A binder for this site on a putative NAD(P)H nitroreductase from Thermaceae faced a surface of mixed chemistry. Lysines, arginines and a glutamate lay among glutamines and nonpolar side chains, spread over helices and loops, so charge, hydrogen bonding and shape all had to be accommodated at once.

Target sequence: MEPDTAPTLSPLPTSALLELIRRRRSIKQAQLRPDPIPREYVEWMLEAANWAPNHGASEPWRFTVFAGEARRALGESFARSYRLGIDPQKYNPQAEKAQLERVWLAPVWISIGMQPGGHHPEWEEVAAVGAAVHAAQLVAASLGLGAFWTSGMPVLHENTANFVGLKAPARLLGFLYVGYPAIPWPQGLRGDWQEKVAWRWG

Starting sequence of the 85-residue minibinder: MKINLSEVISSGDREKLREIIDEAIERALEEFPEEEQEDILDSKRDLYALVASGTDEELLIVVRRYFRFYGLQDLLEDVDARARS

Computed backbone of the complex, before any changes:
């Protein structure tokens, strides 16, 4: 009886992967269509996120997905967080209304939480969540979707973190909003990557 | 007093559409804090690019959504209290 050989990993085309990475876009919520996203697409994005590298198998990412009418409560939470966080001298009812209504501009909103494992510096756990979100964004691009990581106030207010169920020491790092573009797919721009690399190849 | 975006867009009057966008951008610049000003100016650039090259459907969707994003949807005649998308 011949011994079974274990499967080997066949190479995937590097040029196709690099092209996908170049094409990925964060599309602003005002430039998204209202069309719903199949739940299966979100599942693929989050499965990809779960394959991100992380130190010591901590898997620190935590996600809550909002779609359909569930976005109403999220909008109410954003508006409340705006009221709680704004300097009263800068309060603007138009801005509060904008926070309440922005959730309807993307069909899917996903909170981005970080649950520290307690064994490694926090920056490593934040970096692992960043890798997870980037993997989800690549899957979104492969499906014709833009995915934008937003992290300004009121998104980062403690009220918003409580709303999505994150208790200290867990942190809310923002939201990923996802949708089909209402514009032609935007072109990306980057400076020369070589200027950011020092070689010691020898 | 309300703006009928559908009518302006379908008429092809792109100069009028730019004027509508300019007024919305000016209002946003007046009402939002300094830290949001660069983003508002980016929105102006994006909207102008779309006016120059976008289809009527793209314009109607995106202009309405920018109004909603800045809390200005009540200025639009076509805005329906029932419409949430």
């Amino acid at each position: 009886m011949e011994p079974d050989t274990a499967p080997t990993l066949s190479p995937l085309p590097t040029s196709a992967l690099l092209e996908l990475i170049r094409r990925r876009r964060s599309i602003k919520q005002a430039q998204l269509r209202p069309d719903p996203i199949p739940r299966e697409y979100v599942e693929w994005m989050l499965e990809a996120a779960n394959w991100a590298p992380n130190h010591g198998a901590s898997e620190p990412w935590r996600f809550t997905v909002f779609a359909g009418e569930a976005r109403r409560a999220l909008g109410e939470s954003f508006a409340r967080s705006y009221r709680l966080g704004i300097d009263p001298q800068k309060y603007n009812p138009q801005a509060e209304k904008a926070q309440l209504e922005r959730v309807w501009l993307a069909p899917v909103w996903i909170s981005i939480g970080m649950q520290p494992g307690g064994h490694h510096p926090e920056w490593e756990e934040v970096a692992a969540v960043g890798a997870a979100v980037h993997a989800a964004q690549l899957v979104a691009a492969s499906l014709g979707l833009g995915a934008f990581w937003t992290s300004g106030m009121p998104v980062l207010h403690e009220n918003t973190a409580n709303f999505v169920g994150l208790k200290a020491p867990a942190r809310l790092l923002g939201f990923l909003y996802v949708g089909y573009p209402a514009i032609p797919w935007p072109q990306g721009l980057r400076g020369d990557w070589q200027e950011k690399v020092a070689w010691r190849w020898g | 007093m309300k703006i009928n975006l559908s009518e302006v867009i379908s008429s092809g009057d792109r100069e009028k559409l730019r004027e509508i966008i300019d007024e919305a951008i000016e209002r946003a610049l007046e009402e939002f804090p300094e830290e949001e000003q660069e983003d508002i100016l980016d929105s102006k650039r994006d909207l102008y690019a779309l006016v120059a090259s976008g289809t009527d459907e793209e314009l109607l969707i995106v202009v309405r959504r920018y109004f909603r994003f800045y809390g200005l949807q009540d200025l639009l005649e076509d805005v329906d209290a029932r419409a949430r998308s």

All structures and binding outcomes described here were computed, not measured. Each mutant carried one or two swaps in the binder and was compared with the working design, the best up to that point, from which it was made.

## Mutant 1: Asp74Arg

Asp74Arg on the binder sent predicted binding far below that of the starting design. This loop aspartate had formed a salt bridge with target Lys97, and with arginine the binder could not be placed reliably. The charge reversal probably turned attraction into repulsion.

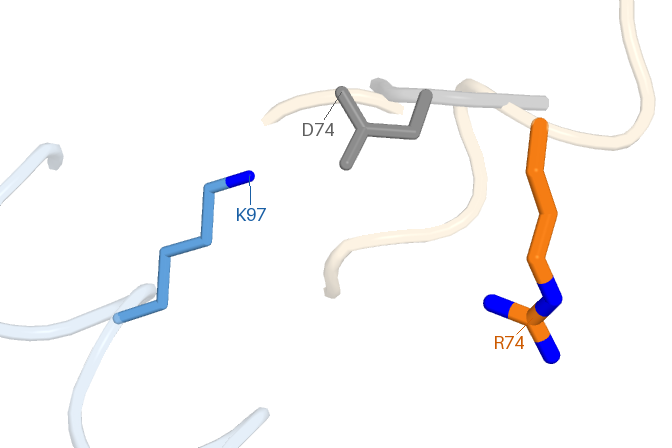
Asp74Arg beside target Lys97, with the old side chain in gray, the new one in orange and the target in blue. Each close-up shows one of several predicted models, with close polar atoms joined by dashes; the text counts only contacts that most of the models share.

## Mutant 2: Glu58Arg

If Glu58Arg was made, binding was expected to be much poorer. The glutamate, in helix 4, had only grazed target Ala182, Ile183 and Pro184, yet the mutant had no dependable bound structure. Such light contacts did not explain so large a loss.

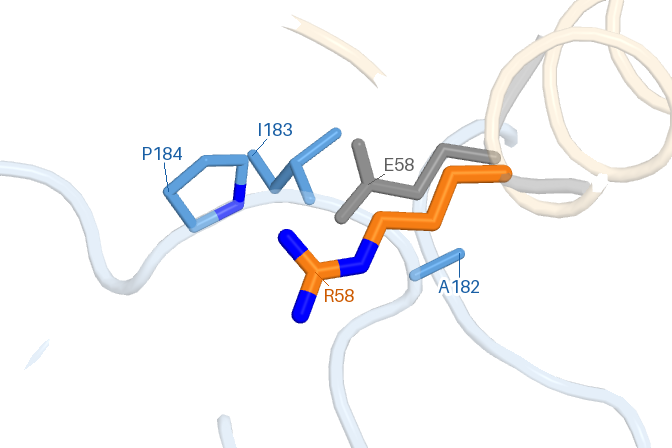
Glu58Arg with target Ala182, Ile183 and Pro184.

## Mutant 3: Arg65Tyr

For predicted binding, Arg65Tyr was severely detrimental. From helix 4, the arginine had rested against target Ala30, Leu32 and Leu105 and hydrogen-bonded to the backbone of both leucines. Tyrosine gave no trustworthy complex, perhaps because a rigid ring could not reproduce that fit.

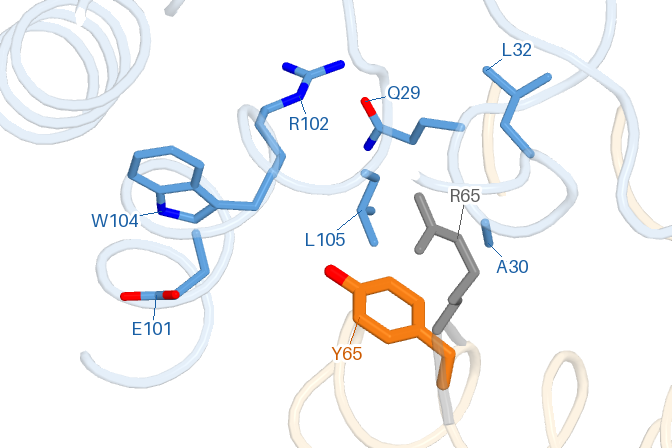
Arg65Tyr among target residues including Ala30, Leu32 and Leu105.

## Mutant 4: Glu58Leu and Arg84Ile

The modelled affinity conferred by Glu58Leu with Arg84Ile trailed far behind that of the working design. Besides the lightly engaged Glu58, the binder gave up a loop arginine that had paired with target Glu101 while lying near the like charge of target Arg72. The mode of binding became uncertain, and the loss could not be assigned to either swap.

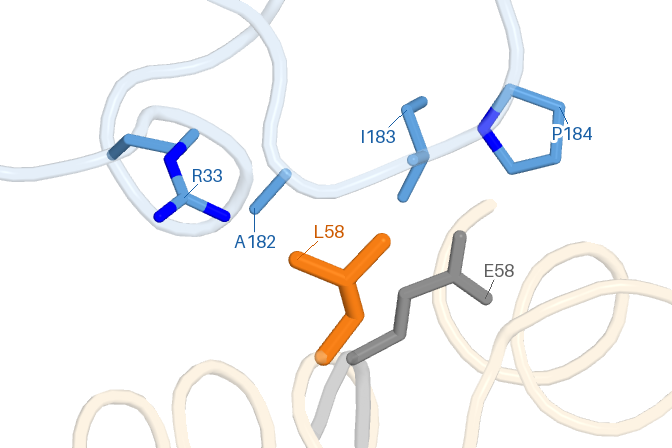
Glu58Leu with target Arg33, Ala182, Ile183 and Pro184.

## Mutant 5: Asp42Glu

With Asp42Glu in place, predicted binding rose. The aspartate in helix 3 had scarcely reached target Lys28, whereas glutamate formed a salt bridge with it. One extra methylene apparently brought the same charge within range. The swap entered the working design.

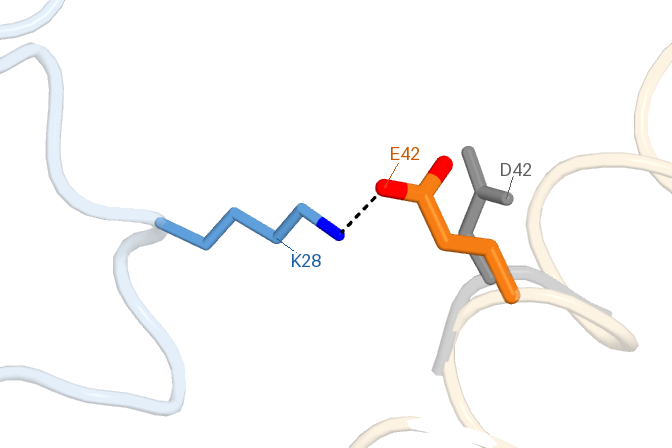
Asp42Glu beside target Lys28.

## Mutant 6: Gln73Glu

Relative to the working design, Gln73Glu was predicted to bind far worse. The loop glutamine had brushed target Lys97 and Glu101, but glutamate held no lasting contact. Elsewhere some packing was gained, while binder Asp46 and Tyr66 lost hydrogen bonds to target Gln31 and binder Arg65 no longer rested on target Leu32. Repulsion from target Glu101 may have shifted the interface.

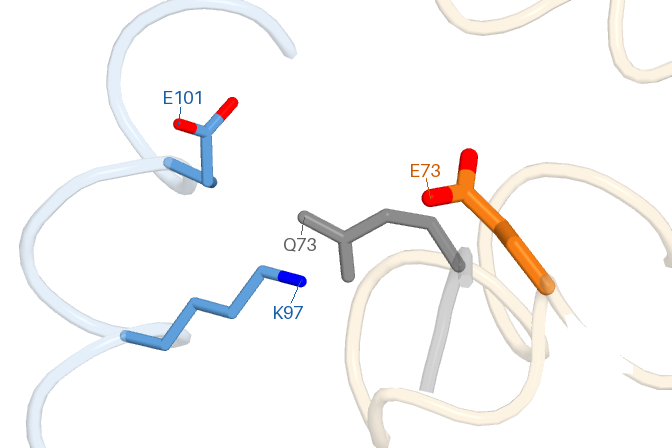
Gln73Glu with target Lys97 and Glu101.

## Mutant 7: Arg65Asn and Phe69Glu

Arg65Asn and Phe69Glu together moved predicted binding up. Both lay in helix 4. Asparagine hydrogen-bonded to the backbone of target Ala30 and Leu32 and still lay against Ala30 and Leu105, so a compact amide seemed able to take over the arginine's role. Phe69 had pressed against target Gln29 and Leu105, which glutamate only skimmed.

Binder Ile61 also gained contact with target Arg33, and binder Tyr66 lost its hydrogen bond to target Gln31. Neither swap could be credited alone, and both were carried forward.

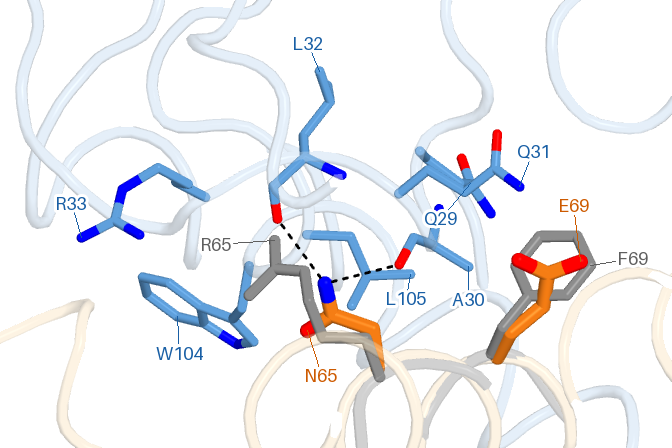
Arg65Asn and Phe69Glu among target residues including Gln29, Ala30, Leu32 and Leu105.

## Mutant 8: Asn65Phe and Asp74Gln

Once Asn65Phe and Asp74Gln were made, binding was expected to be much poorer. One swap removed the amide that bonded to the target backbone, and the other removed the charge that paired with target Lys97. No reliable complex emerged. Either loss might have sufficed, since both positions had already been sensitive to single swaps.

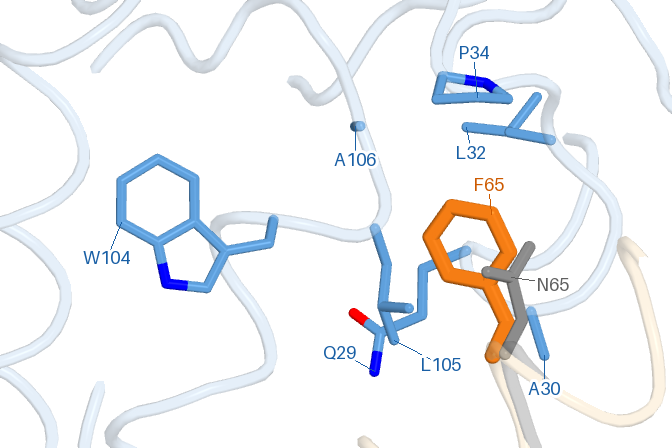
Asn65Phe, laid onto the earlier design's pose, with target residues including Ala30, Leu32 and Leu105.

## Mutant 9: Arg84Asn

For computed binding, Arg84Asn was about neutral. In this working design the loop arginine only grazed target Trp104, and asparagine found no steady partner. The position appeared to contribute little, and arginine stayed.

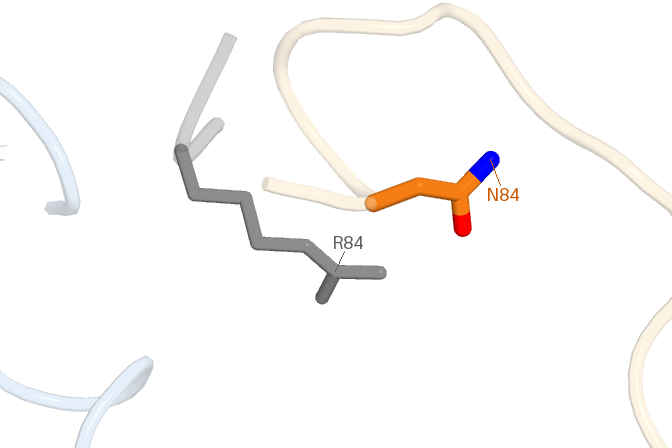
Arg84Asn, with the old binder laid onto the new pose and no target residue near enough to draw.

## Mutant 10: Phe32Leu and Tyr70Leu

The predicted affinity conferred by Phe32Leu with Tyr70Leu trailed that of the working design. The loop phenylalanine had covered target Gln94 and Ala95, whereas leucine merely brushed target Asn92. In helix 4, position 70 kept its backbone hydrogen bond to target Gln94. Binder Glu69 engaged target Gln29, but binder Glu31, Asp46 and Tyr66 lost contacts. Reduced packing at position 32 was a plausible cause, though it was not isolated.

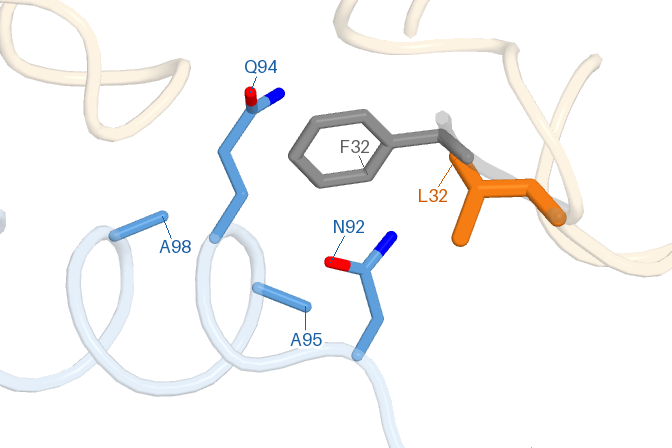
Phe32Leu with target Asn92, Gln94, Ala95 and Ala98.

## Mutant 11: Tyr66Phe

With Tyr66Phe in place, modelled binding stayed roughly level. Without its hydroxyl, this helix 4 ring sat more loosely on target Ala30, while binder Glu69 gained a hydrogen bond to target Gln29 and contact with target Leu105. The hydroxyl seemed dispensable, but the swap was not kept.

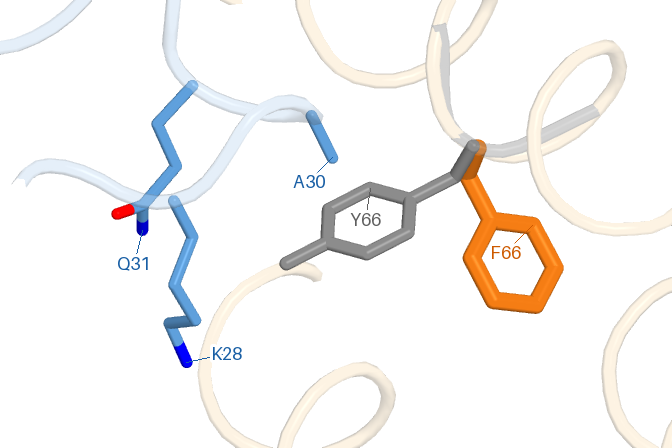
Tyr66Phe with target Lys28, Ala30 and Gln31.

## Mutant 12: Glu42Lys and Glu69Ile

Relative to the working design, Glu42Lys with Glu69Ile was predicted to bind worse. Lysine put a positive charge against target Lys28 where there had been a salt bridge. Isoleucine fitted against target Gln29 and Leu105 more closely than glutamate had, but hydrogen bonds to target Gln31 and Gln94 were lost elsewhere. Repulsion may have outweighed the added packing, although the swaps were not tested separately.

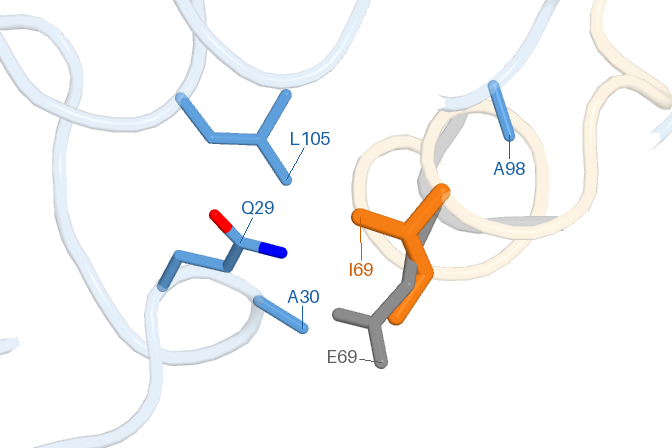
Glu69Ile with target Gln29, Ala30, Ala98 and Leu105.

## Mutant 13: Asn65Tyr

Asn65Tyr on the binder brought predicted binding sharply down. The amide that had bonded to the backbone of target Ala30 and Leu32 was gone, and no credible bound arrangement remained. Tyrosine had now fared badly in place of both arginine and asparagine, suggesting a site that accepted hydrogen-bonding side chains of different lengths but not a bulky ring.

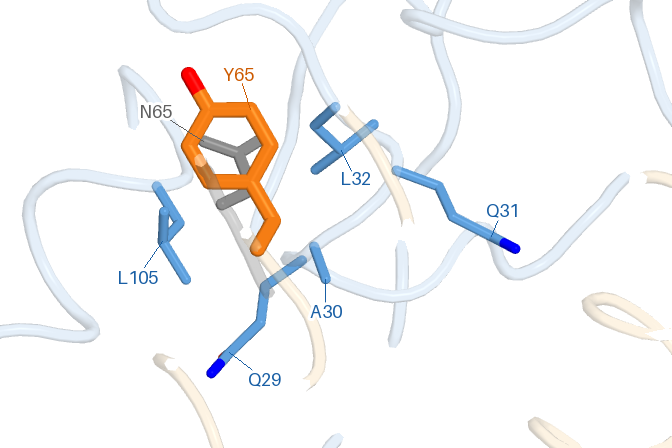
Asn65Tyr with target Gln29, Ala30, Gln31, Leu32 and Leu105.

## Mutant 14: Glu42Trp and Gly71Tyr

If Glu42Trp and Gly71Tyr were made, binding was expected to be poorer. Tyrosine spread across target Gln94, Lys97, Ala98 and Glu101, where the loop glycine had made little contact, and binder Glu69 also gained contacts. Tryptophan, however, could not keep the salt bridge to target Lys28, and binder Asp46 and Asp74 lost theirs to target Lys28 and Lys97, respectively. More packing apparently did not repay the lost ion pairs, though each swap's share was unknown.

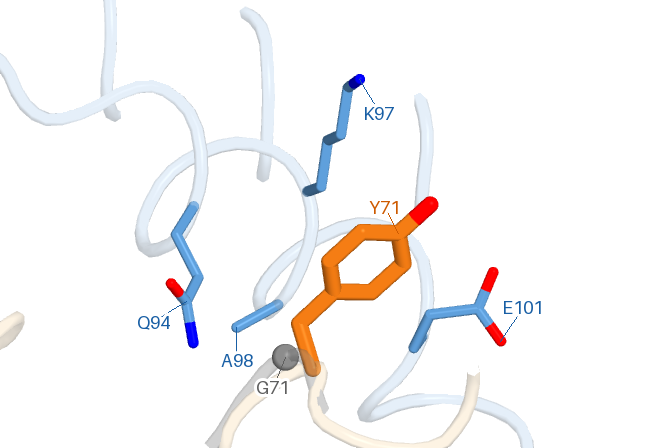
Gly71Tyr with target Gln94, Lys97, Ala98 and Glu101.

## Mutant 15: Tyr70Met

For predicted binding, Tyr70Met was essentially neutral. The hydrogen bond from this position to target Gln94 involved the backbone and survived, which probably explained the tolerance. Binder Glu69 gained contacts while binder Asp46, Ile61 and Tyr66 lost some. Tyrosine was retained.

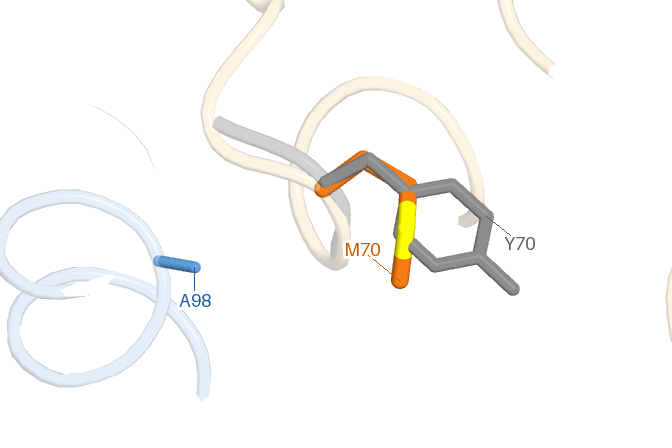
Tyr70Met beside target Ala98.

## Mutant 16: Leu72Ile

The computed affinity conferred by Leu72Ile roughly equalled that of the working design. In this binder loop, isoleucine settled against target Gln94, which leucine had hardly reached, and binder Glu69 gained a hydrogen bond to target Gln29. The added contacts brought no clear benefit, so leucine remained.

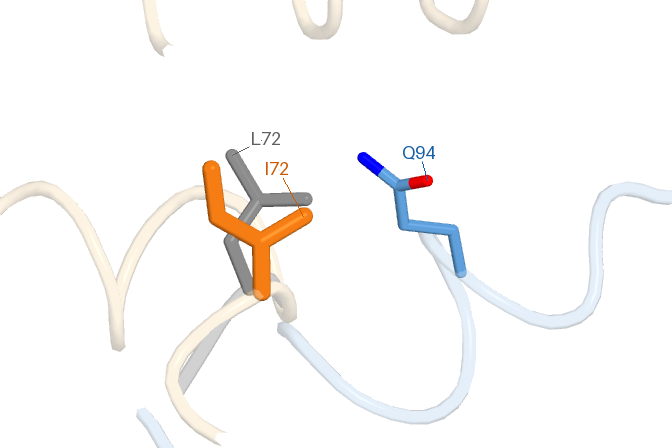
Leu72Ile beside target Gln94.

## Mutant 17: Glu57Trp

With Glu57Trp in place, predicted binding fell. The helix 4 glutamate had formed a salt bridge with target Arg33. Tryptophan lay against that arginine instead, and binder Ile61 lost its contact with it. Aromatic rings can interact favorably with cations, but here an opposite charge seemed the better partner.

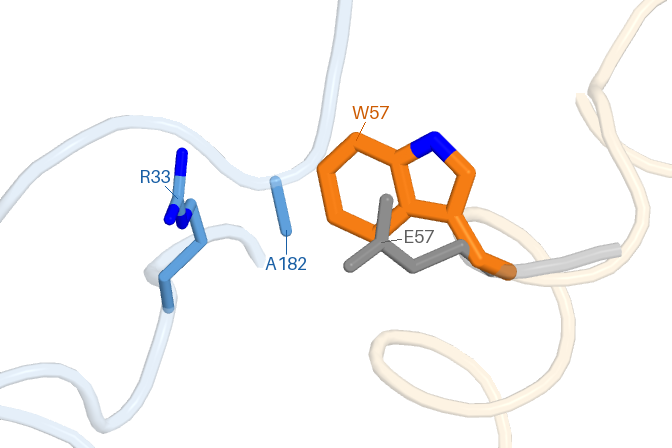
Glu57Trp with target Arg33 and Ala182.

## Mutant 18: Glu31Ala

Relative to the working design, Glu31Ala was predicted to bind better. In helix 2, alanine preserved the contact with target Gln94 but not the backbone hydrogen bond to target Asn92. Binder Glu69 and Gln73 gained hydrogen bonds to target Gln29 and Glu101, respectively, while binder Asp46 and Ile61 lost contacts. The local change did not explain the gain, which may have come from a small resettling of the binder. The swap was kept.

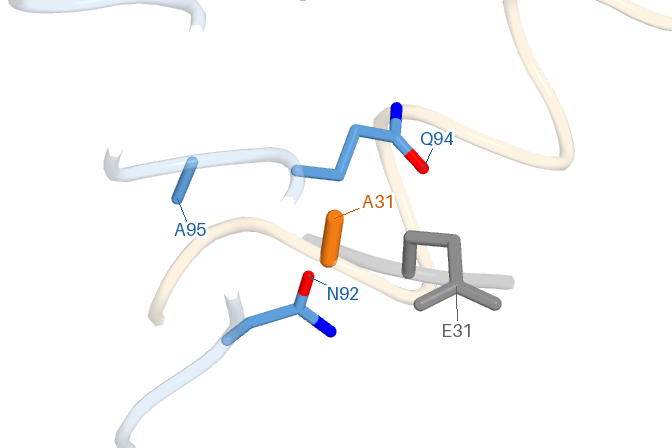
Glu31Ala with target Asn92, Gln94 and Ala95.

## The resulting design and the site's preferences

The best design combined Glu31Ala, Asp42Glu, Arg65Asn and Phe69Glu. It was predicted to bind far better than the start, and its interface was modelled with confidence.

Final sequence: MKINLSEVISSGDREKLREIIDEAIERALEAFPEEEQEDILESKRDLYALVASGTDEELLIVVRNYFREYGLQDLLEDVDARARS

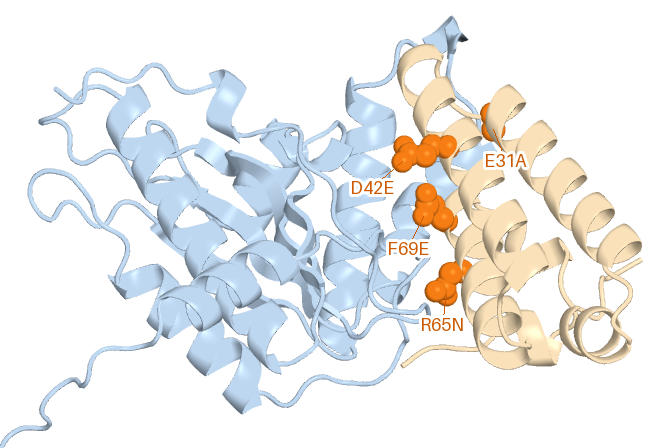
The whole final complex, with the target in pale blue, the binder in pale orange and side chains that differ from the start as orange spheres.

The predictions favored acidic side chains facing the target's positive charges: binder Glu42 and Asp46 at target Lys28, Glu57 at target Arg33, and Asp74 at target Lys97. Reach seemed to count too, since glutamate outperformed aspartate at position 42. At binder position 65 they favored a nonaromatic side chain able to hydrogen-bond to the target backbone, with asparagine doing best in the company of Glu69. They also preferred a small alanine at 31 and a neutral glutamine at 73 to glutamate at either.

Binder Arg68 paired with target Glu101 and lay across target Trp104 and Leu105, although it was never varied. Binder Phe32, Ile61 and Tyr66 supplied further packing, and positions 66, 70, 72 and 84 tolerated the single swaps tried.

The changes to avoid, by these predictions, were an aromatic ring at binder position 65, replacement of Glu58, and a like charge beside target Lys28, Lys97 or Glu101. Giving up a salt bridge to target Lys28 or Arg33 was disfavored even when new packing came with it.